# Shaping a nanobody against YfcL, substitution by substitution

A tyrosine on one helix of YfcL, a protein from Alteromonadaceae, is touched by all three binding loops (CDRs) of the 119-residue nanobody studied here. Around it lie both hydrophobic and charged side chains. All structures and outcomes described here are model predictions, and none comes from an experiment.

Target sequence: MCESVNSDVAKQKFDDFVDATQAYLDGVVVYGNDQELFIASYLTGHFSLVGSNALGLDDYSLAALNRYMLESLEKAYANNEVQGQDQVQVSALWQRLFVEADVLA

Starting nanobody: QVQLVESGGGLVQAGGSLRLSCGASGTISHIFRMGWYRQASGKQRELVASIFPGDVTRYADSVKGRFTISRDNAKNTVYLQMNSLKPEDTAVYYCKALLIRALGEDSYWGQGTQVTVSS

Numbering is sequential along each chain rather than by an antibody scheme. Residues belong to the nanobody unless marked as the target's. Each variant is built on and compared with the current lead, initially the starting design.

## Variant 1: p.Phe52Tyr + p.Gly54Val + p.Glu105Leu

In CDR2, Phe52 packs against target Val103 and Leu104, and Gly54 grazes target Ala23. Glu105 in CDR3 rests on target Arg96. The variant is inferior by the score. Leu105 keeps its contact and Val54 reaches target Asp19, but Tyr52 loses target Val103, and Pro53 leaves target Ala23 and Tyr24. Added bulk may displace CDR2.

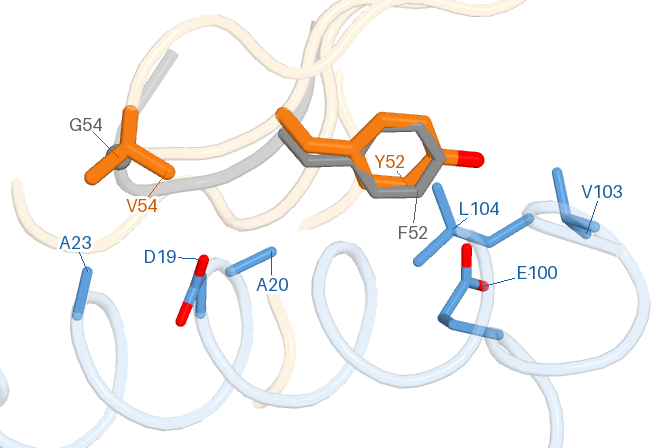
Substitutions p.Phe52Tyr and p.Gly54Val near target Asp19, Ala23, Val103 and Leu104, with old side chains gray, new ones orange and target residues blue. Throughout, dashed lines are the polar contacts of just the one model drawn; the discussion ignores those that don't recur across predictions.

## Variant 2: p.Ser29Leu + p.Phe52Tyr + p.Pro53Ser

Ser29 in CDR1 touches target Tyr31, Phe52 covers target Val103 and Leu104, and Pro53 lies against target Ala20, Ala23 and Tyr24. The predicted effect is negative. Ser53 preserves proline's contacts, but Leu29 finds no steady partner and Tyr52 again misses target Val103. These losses apparently outweigh a new salt bridge from Arg101 to target Glu36.

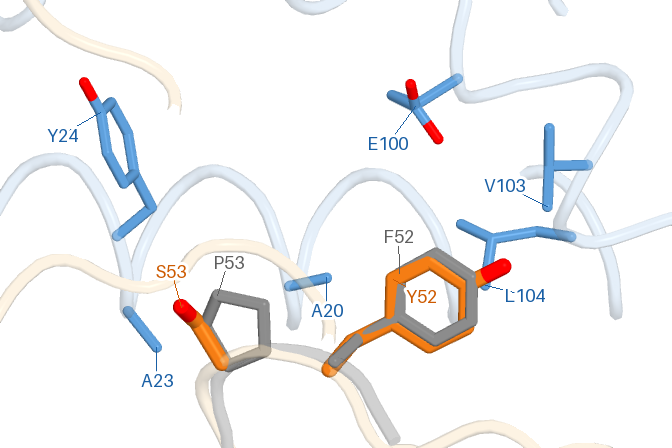
Substitutions p.Pro53Ser and p.Phe52Tyr with target Ala20, Ala23, Tyr24, Val103 and Leu104.

## Variant 3: p.Phe52Leu + p.Val56Tyr + p.Gly104Asp

Besides Phe52 on its hydrophobic patch, this changes Val56, which meets target Asp16, and Gly104, which brushes target Arg96. The modelled interface deteriorates sharply. Leu52 shifts to target Ala101, Tyr56 spans target Asp16 and Ala101, and Asp104 has no lasting contact. Arg58 loses its salt bridge to target Asp16, suggesting that CDR2 has slipped.

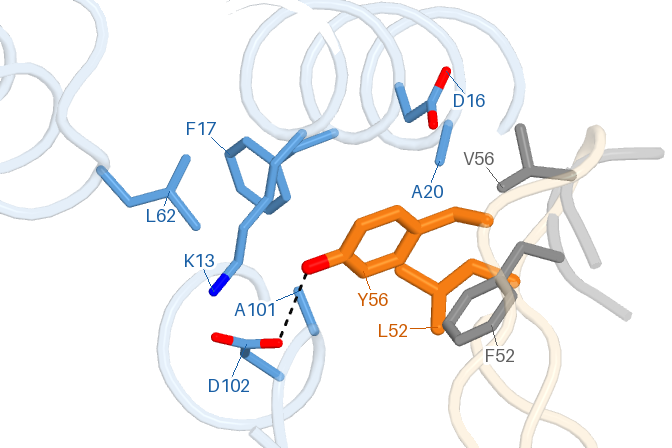
Substitutions p.Val56Tyr and p.Phe52Leu with target Asp16, Ala20 and Ala101.

## Variant 4: p.Arg58Trp + p.Glu105Ser

Arg58 in CDR2 pairs with target Asp16, packs on target Leu104 and hydrogen-bonds to that leucine's backbone. Glu105 leans on target Arg96. The change is predicted to impair binding severely, leaving no reliable pose. Tryptophan lacks arginine's charge and flexible reach, a plausible cause, although Ser105 may contribute.

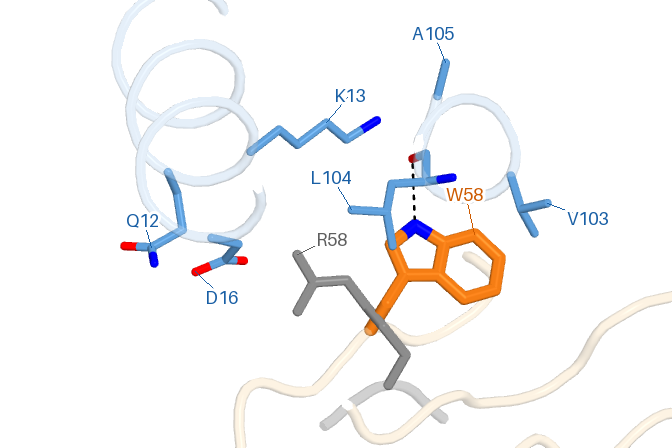
Substitution p.Arg58Trp with target Asp16, Val103 and Leu104.

## Variant 5: p.Phe52Leu + p.Val56Lys + p.Arg101Asn

Phe52 and Val56 touch the target's Val103–Leu104 patch and Asp16 respectively, while Arg101 in CDR3 makes a backbone hydrogen bond with target Arg96. By the score, the variant is far inferior. Asn101 retains that bond, and Lys56 forms salt bridges with target Asp16 and Asp19. However, Leu52 moves to target Ala20 and Ala101, and Arg58 loses its hydrogen bond to target Leu104. The extra charge pairs seem unable to offset this rearrangement.

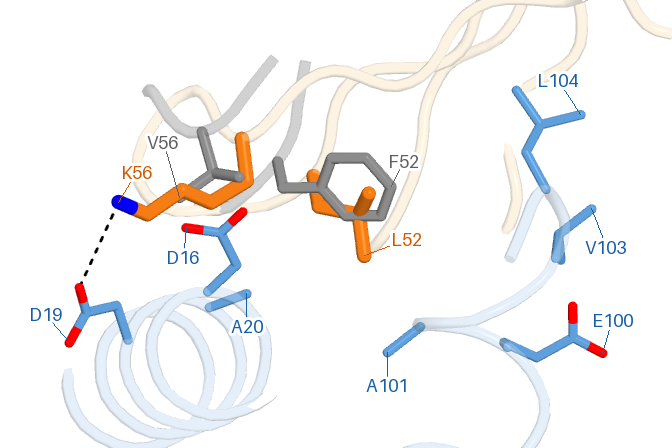
Substitutions p.Val56Lys and p.Phe52Leu with target Asp16, Asp19, Ala20 and Ala101.

## Variant 6: p.Phe32Gly + p.Arg58Ile

Phe32 in CDR1 sits against target Tyr24, Leu97 and Glu100, while Arg58 links target Asp16 and Leu104. The predicted effect is strongly negative, and the nanobody cannot be placed with confidence. Losing either the central aromatic ring or the charged link could be responsible.

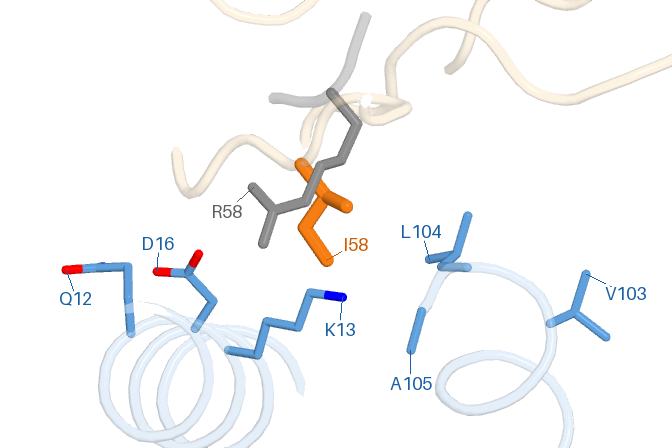
Substitution p.Arg58Ile with target Asp16, Val103 and Leu104.

## Variant 7: p.Ile100Leu + p.Leu103Trp

In CDR3, Ile100 packs against target Tyr24, Arg96 and Leu97, with a backbone hydrogen bond to the tyrosine. Leu103 touches target Gln89. The score is essentially unchanged, and the current lead stays. Leu100 keeps the bond but stops packing on target Tyr24, and Ala102 leaves target Ile39. Meanwhile Trp103, His30 and Arg101 gain contacts with target Glu36, perhaps balancing the losses.

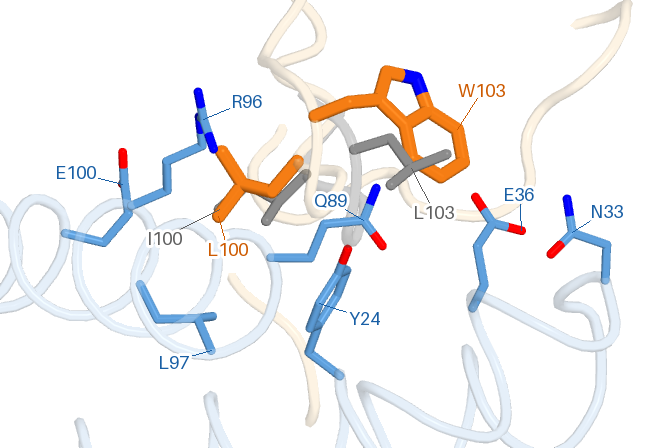
Substitutions p.Ile100Leu and p.Leu103Trp with target Tyr24, Glu36, Gln89 and Leu97.

## Variant 8: p.Ser29Thr + p.Ile100Leu + p.Arg101Lys

These conservative substitutions affect Ser29 on target Tyr31, Ile100 among target Tyr24, Arg96 and Leu97, and Arg101, backbone-bonded to target Arg96. The variant proves markedly inferior by the score. Leu100 and Lys101 retain those interactions, Thr29 only skims target Tyr31, and Arg58 packs less against target Asp16. Such small shifts do not explain so large a drop.

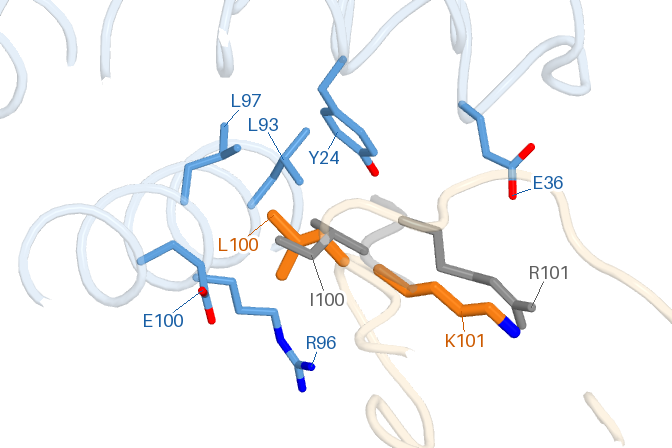
Substitutions p.Ile100Leu and p.Arg101Lys with target Tyr24, Arg96 and Leu97.

## Variant 9: p.Arg33Asn + p.Leu98Phe

Arg33 in CDR1 forms a salt bridge with target Glu100 and packs on target Val103. Leu98 in CDR3 scarcely reaches the same glutamate. The modelled interface deteriorates greatly, with no dependable pose. Short, neutral asparagine cannot reproduce the salt bridge, which probably matters, though crowding by Phe98 is also possible.

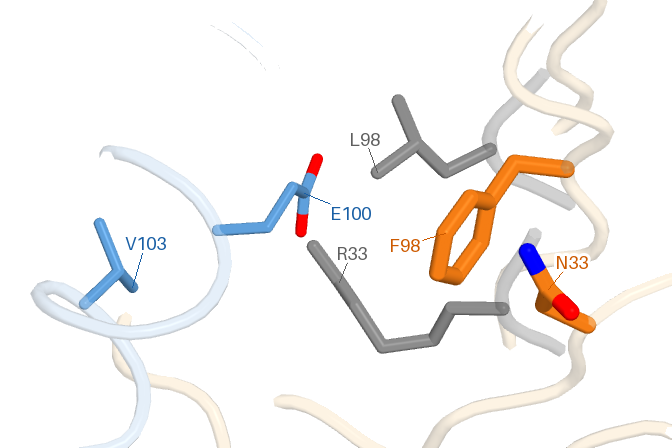
Substitutions p.Arg33Asn and p.Leu98Phe with target Glu100 and Val103.

## Variant 10: p.Phe52Thr + p.Leu103Asp

Two hydrophobic residues become polar: Phe52, on target Val103 and Leu104, and Leu103, on target Gln89. The predicted effect is neutral, so neither is carried forward. Thr52 meets target Ala20 and Asp103 grazes target Arg96. Arg58 loses its salt bridge but gains a hydrogen bond to the backbone of target Val103. Neither the ring at 52 nor that bridge appears indispensable here.

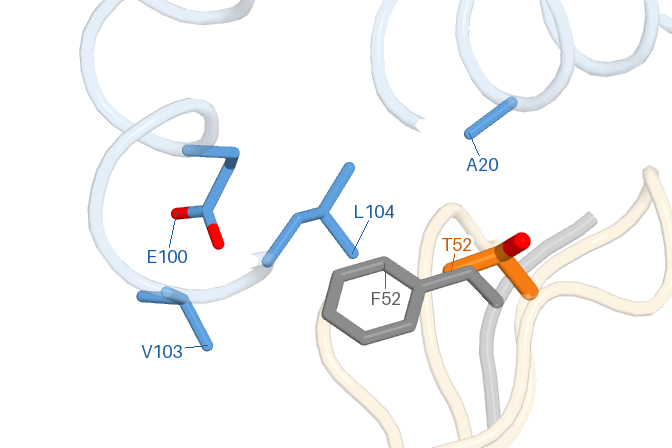
Substitution p.Phe52Thr with target Ala20, Val103 and Leu104.

## Variant 11: p.Ser29His + p.Leu103Asp

Ser29 contacts target Tyr31, and Leu103 contacts target Gln89. The pair is predicted to improve binding and becomes the current lead. His29 stays on the tyrosine, Asp103 lightly touches target Gln89 and Arg96, and Ala102 gains target Gln89, although Ile100 stops packing on target Tyr24. Ring-to-ring packing at 29 or an acid near the target's arginine may help, but their effects cannot be separated.

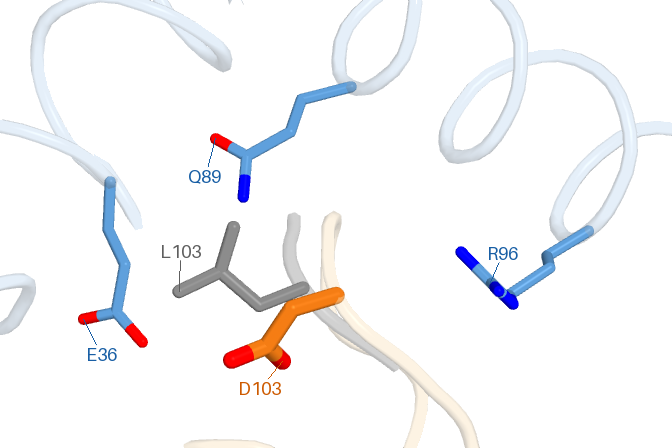
Substitution p.Leu103Asp with target Glu36, Gln89 and Arg96.

## Variant 12: p.Phe52Asp + p.Pro53Thr

Phe52 still covers target Val103 and Leu104, and Pro53 target Ala20, Ala23 and Tyr24. The modelled interface deteriorates. Thr53 hydrogen-bonds to the backbone of target Ala20, but Asp52 makes only glancing contacts, and Arg58 loses both its salt bridge and its hydrogen bond. An acid probably suits this hydrophobic patch poorly, especially with target carboxylates nearby.

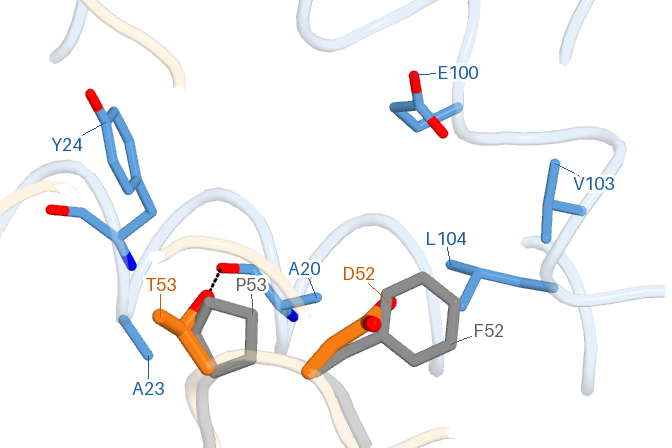
Substitutions p.Pro53Thr and p.Phe52Asp with target Ala20, Ala23, Tyr24 and Leu104.

## Variant 13: p.Phe32Glu + p.Asp103Trp

Phe32 nestles against target Tyr24, Leu97 and Glu100, whereas Asp103 only brushes target Gln89 and Arg96. This combination is predicted to impair binding heavily, and no trustworthy pose emerges. Variant 7 tolerated Trp103, so suspicion falls on Glu32, which would bring negative charge to a largely hydrophobic spot beside target Glu100.

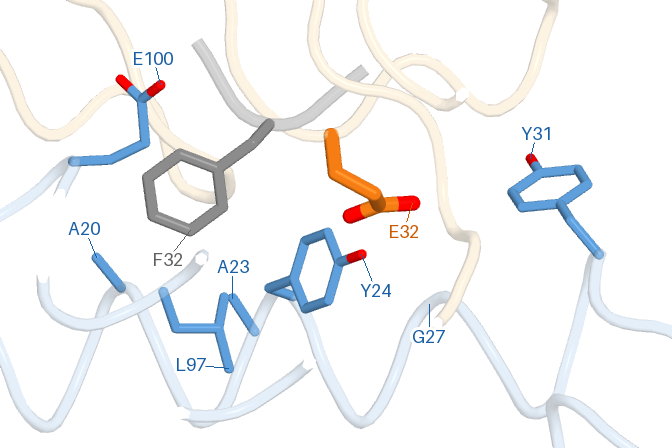
Substitution p.Phe32Glu with target Tyr24, Leu97 and Glu100.

## Variant 14: p.Leu98Asn + p.Gly104Ser + p.Glu105Arg

All three CDR3 residues make marginal contacts: Leu98 with target Glu100, and Gly104 and Glu105 with target Arg96. The predicted effect is strongly negative, and the pose becomes uncertain. Arg105 might repel target Arg96, or Ser104 might restrict the loop's shape, but the contacts cannot settle this.

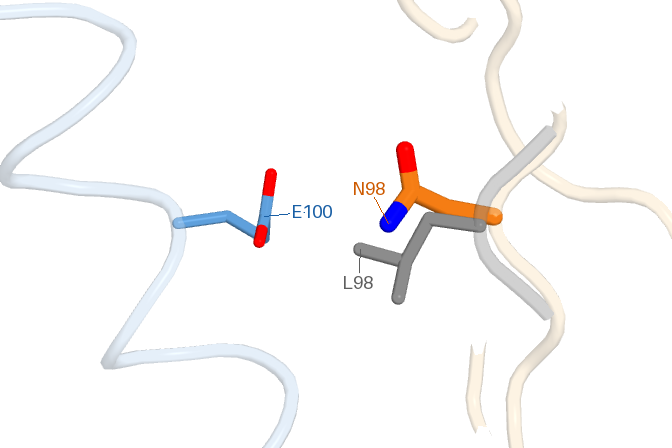
Substitution p.Leu98Asn near target Glu100, overlaid on the current lead's pose.

## Variant 15: p.His30Ser + p.Arg58Asn + p.Ala102Ser

His30 in CDR1 hydrogen-bonds to target Glu36, and Arg58 ties together target Asp16 and Leu104. Ala102 touches target Gln89 and has a backbone bond with target Arg96. The result is far inferior by the score, without a convincing pose. The shorter side chains at 30 and 58 may both fall short of their acidic partners.

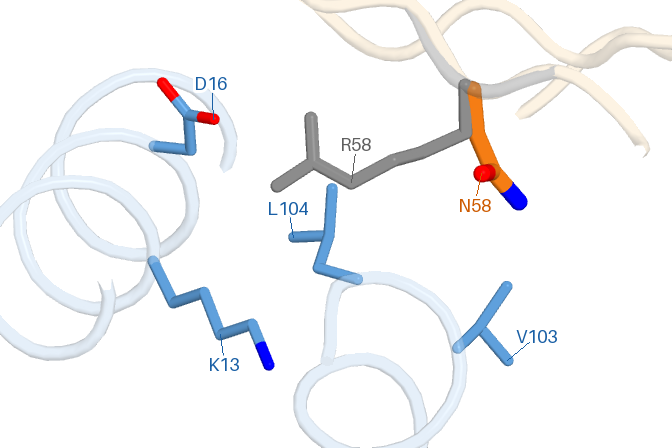
Substitution p.Arg58Asn near target Asp16 and Leu104, overlaid on the current lead's pose.

## Variant 16: p.Phe52Leu + p.Pro53Glu + p.Arg58Met

Within CDR2, Phe52 packs on target Val103 and Leu104, Pro53 on target Ala20, Ala23 and Tyr24, and Arg58 pairs with target Asp16. The modelled interface deteriorates drastically, and no placement is reliable. Methionine offers length without charge, and Glu53 adds an acid facing an already acidic target. Either could contribute, as could Leu52.

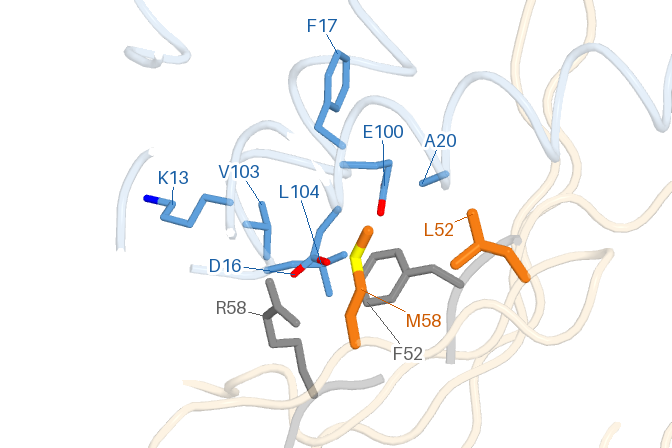
Substitutions p.Arg58Met and p.Phe52Leu with target Asp16, Val103 and Leu104.

## Variant 17: p.Arg101Ile + p.Gly104Ile + p.Glu105Thr

Arg101 has its backbone bond with target Arg96, which Gly104 and Glu105 merely skim. These substitutions are predicted to impair binding. Ile104 and Thr105 remain marginal, Ile101 has no steady contact, and Ala102 loses its own backbone bond and its packing on target Gln89. Three beta-branched residues may bend CDR3 away from its hydrogen-bonding shape.

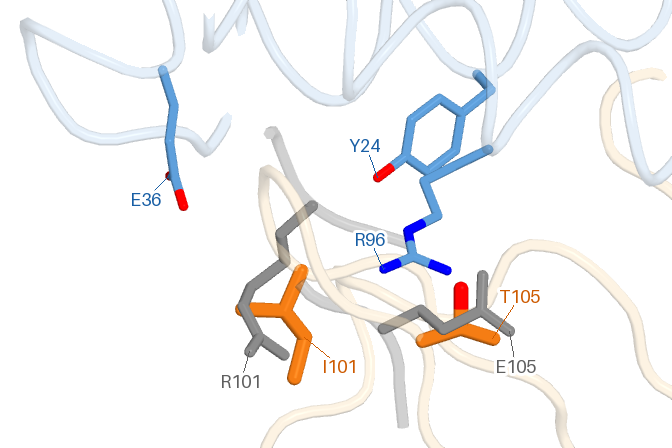
Substitutions p.Arg101Ile and p.Glu105Thr with target Tyr24, Glu36 and Arg96.

## Variant 18: p.His29Tyr + p.Leu98Asn + p.Ala102Leu

His29 rests on target Tyr31, Leu98 hardly reaches target Glu100, and Ala102 touches target Gln89 while backbone-bonded to target Arg96. The variant is superior by the score and becomes the current lead.

Tyr29 packs against target Val28, Tyr31, Gly32 and Glu36, hydrogen-bonding to the glutamate. Leu102 keeps the backbone bond and contacts target Gln35, Glu36, Ile39, Gln89 and Leu93. Both larger side chains probably fill unused space, though neither is tested alone. Asn98 has no steady contact, and its tolerance here suggests that variant 14 suffered from its other substitutions.

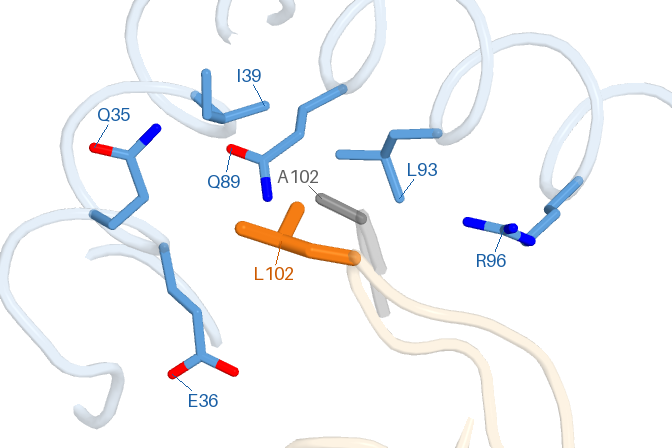
Substitution p.Ala102Leu with target Gln35, Glu36, Ile39, Gln89, Leu93 and Arg96.

## Variant 19: p.Tyr29Ala + p.Leu102Lys + p.Asp103Asn

Tyr29 lies across target Val28, Tyr31, Gly32 and Glu36, Leu102 occupies the hollow by target Ile39 and Leu93, and Asp103 grazes target Arg96. The predicted effect is severely negative, with no credible pose. Alanine removes the ring, while lysine would put positive charge among hydrophobic residues and near target Arg96. Both plausibly hurt.

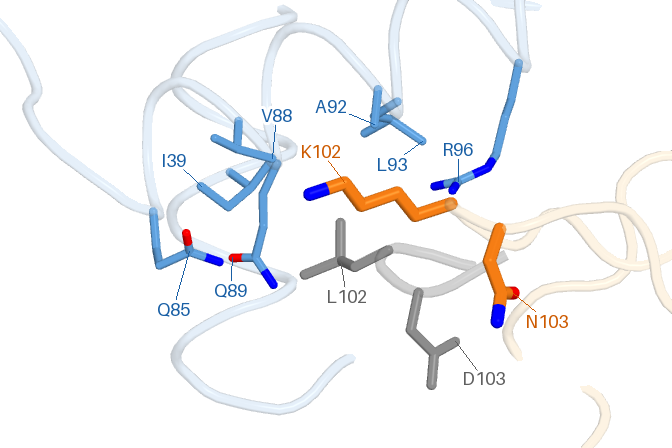
Substitutions p.Leu102Lys and p.Asp103Asn near target Ile39, Leu93 and Arg96, overlaid on the current lead's pose.

## The resulting design

The best design is variant 18, carrying p.Ser29Tyr + p.Leu98Asn + p.Ala102Leu + p.Leu103Asp relative to the start. It is far superior to the starting nanobody by the score, and its interface is modelled with confidence.

Final nanobody: QVQLVESGGGLVQAGGSLRLSCGASGTIYHIFRMGWYRQASGKQRELVASIFPGDVTRYADSVKGRFTISRDNAKNTVYLQMNSLKPEDTAVYYCKANLIRLDGEDSYWGQGTQVTVSS

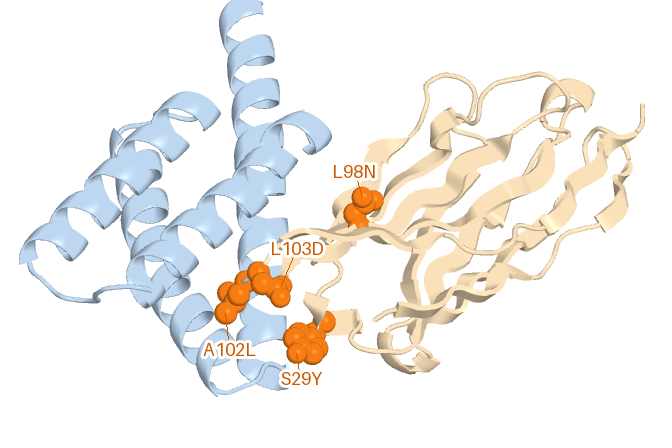
The whole final complex, with the target pale blue, the nanobody pale orange and side chains that differ from the start as orange spheres.

## What this target wants from a binder

The predictions favor a hydrophobic center, with Phe32, Pro53 and Ile100 around target Tyr24, and polar partners for the surrounding acids: Arg33 for target Glu100, Arg58 for target Asp16 and His30 for target Glu36. Every variant replacing Phe32, Arg33 or Arg58 loses its reliable pose, though always alongside other substitutions.

They also favor a hydrogen-bonding aromatic at 29, beside target Tyr31 and Glu36, and an aliphatic side chain at 102, against target Ile39 and Leu93. CDR3 appears to need a shape that preserves its backbone bonds with target Arg96. Phenylalanine remains a sound choice at 52, although threonine is tolerated in one combination, while position 103 accepts varied chemistry.

The models disfavor charges on the hydrophobic contacts at 32, 52, 53 and 102, removal of Arg33 or Arg58, and new contacts gained at the cost of displacing CDR2.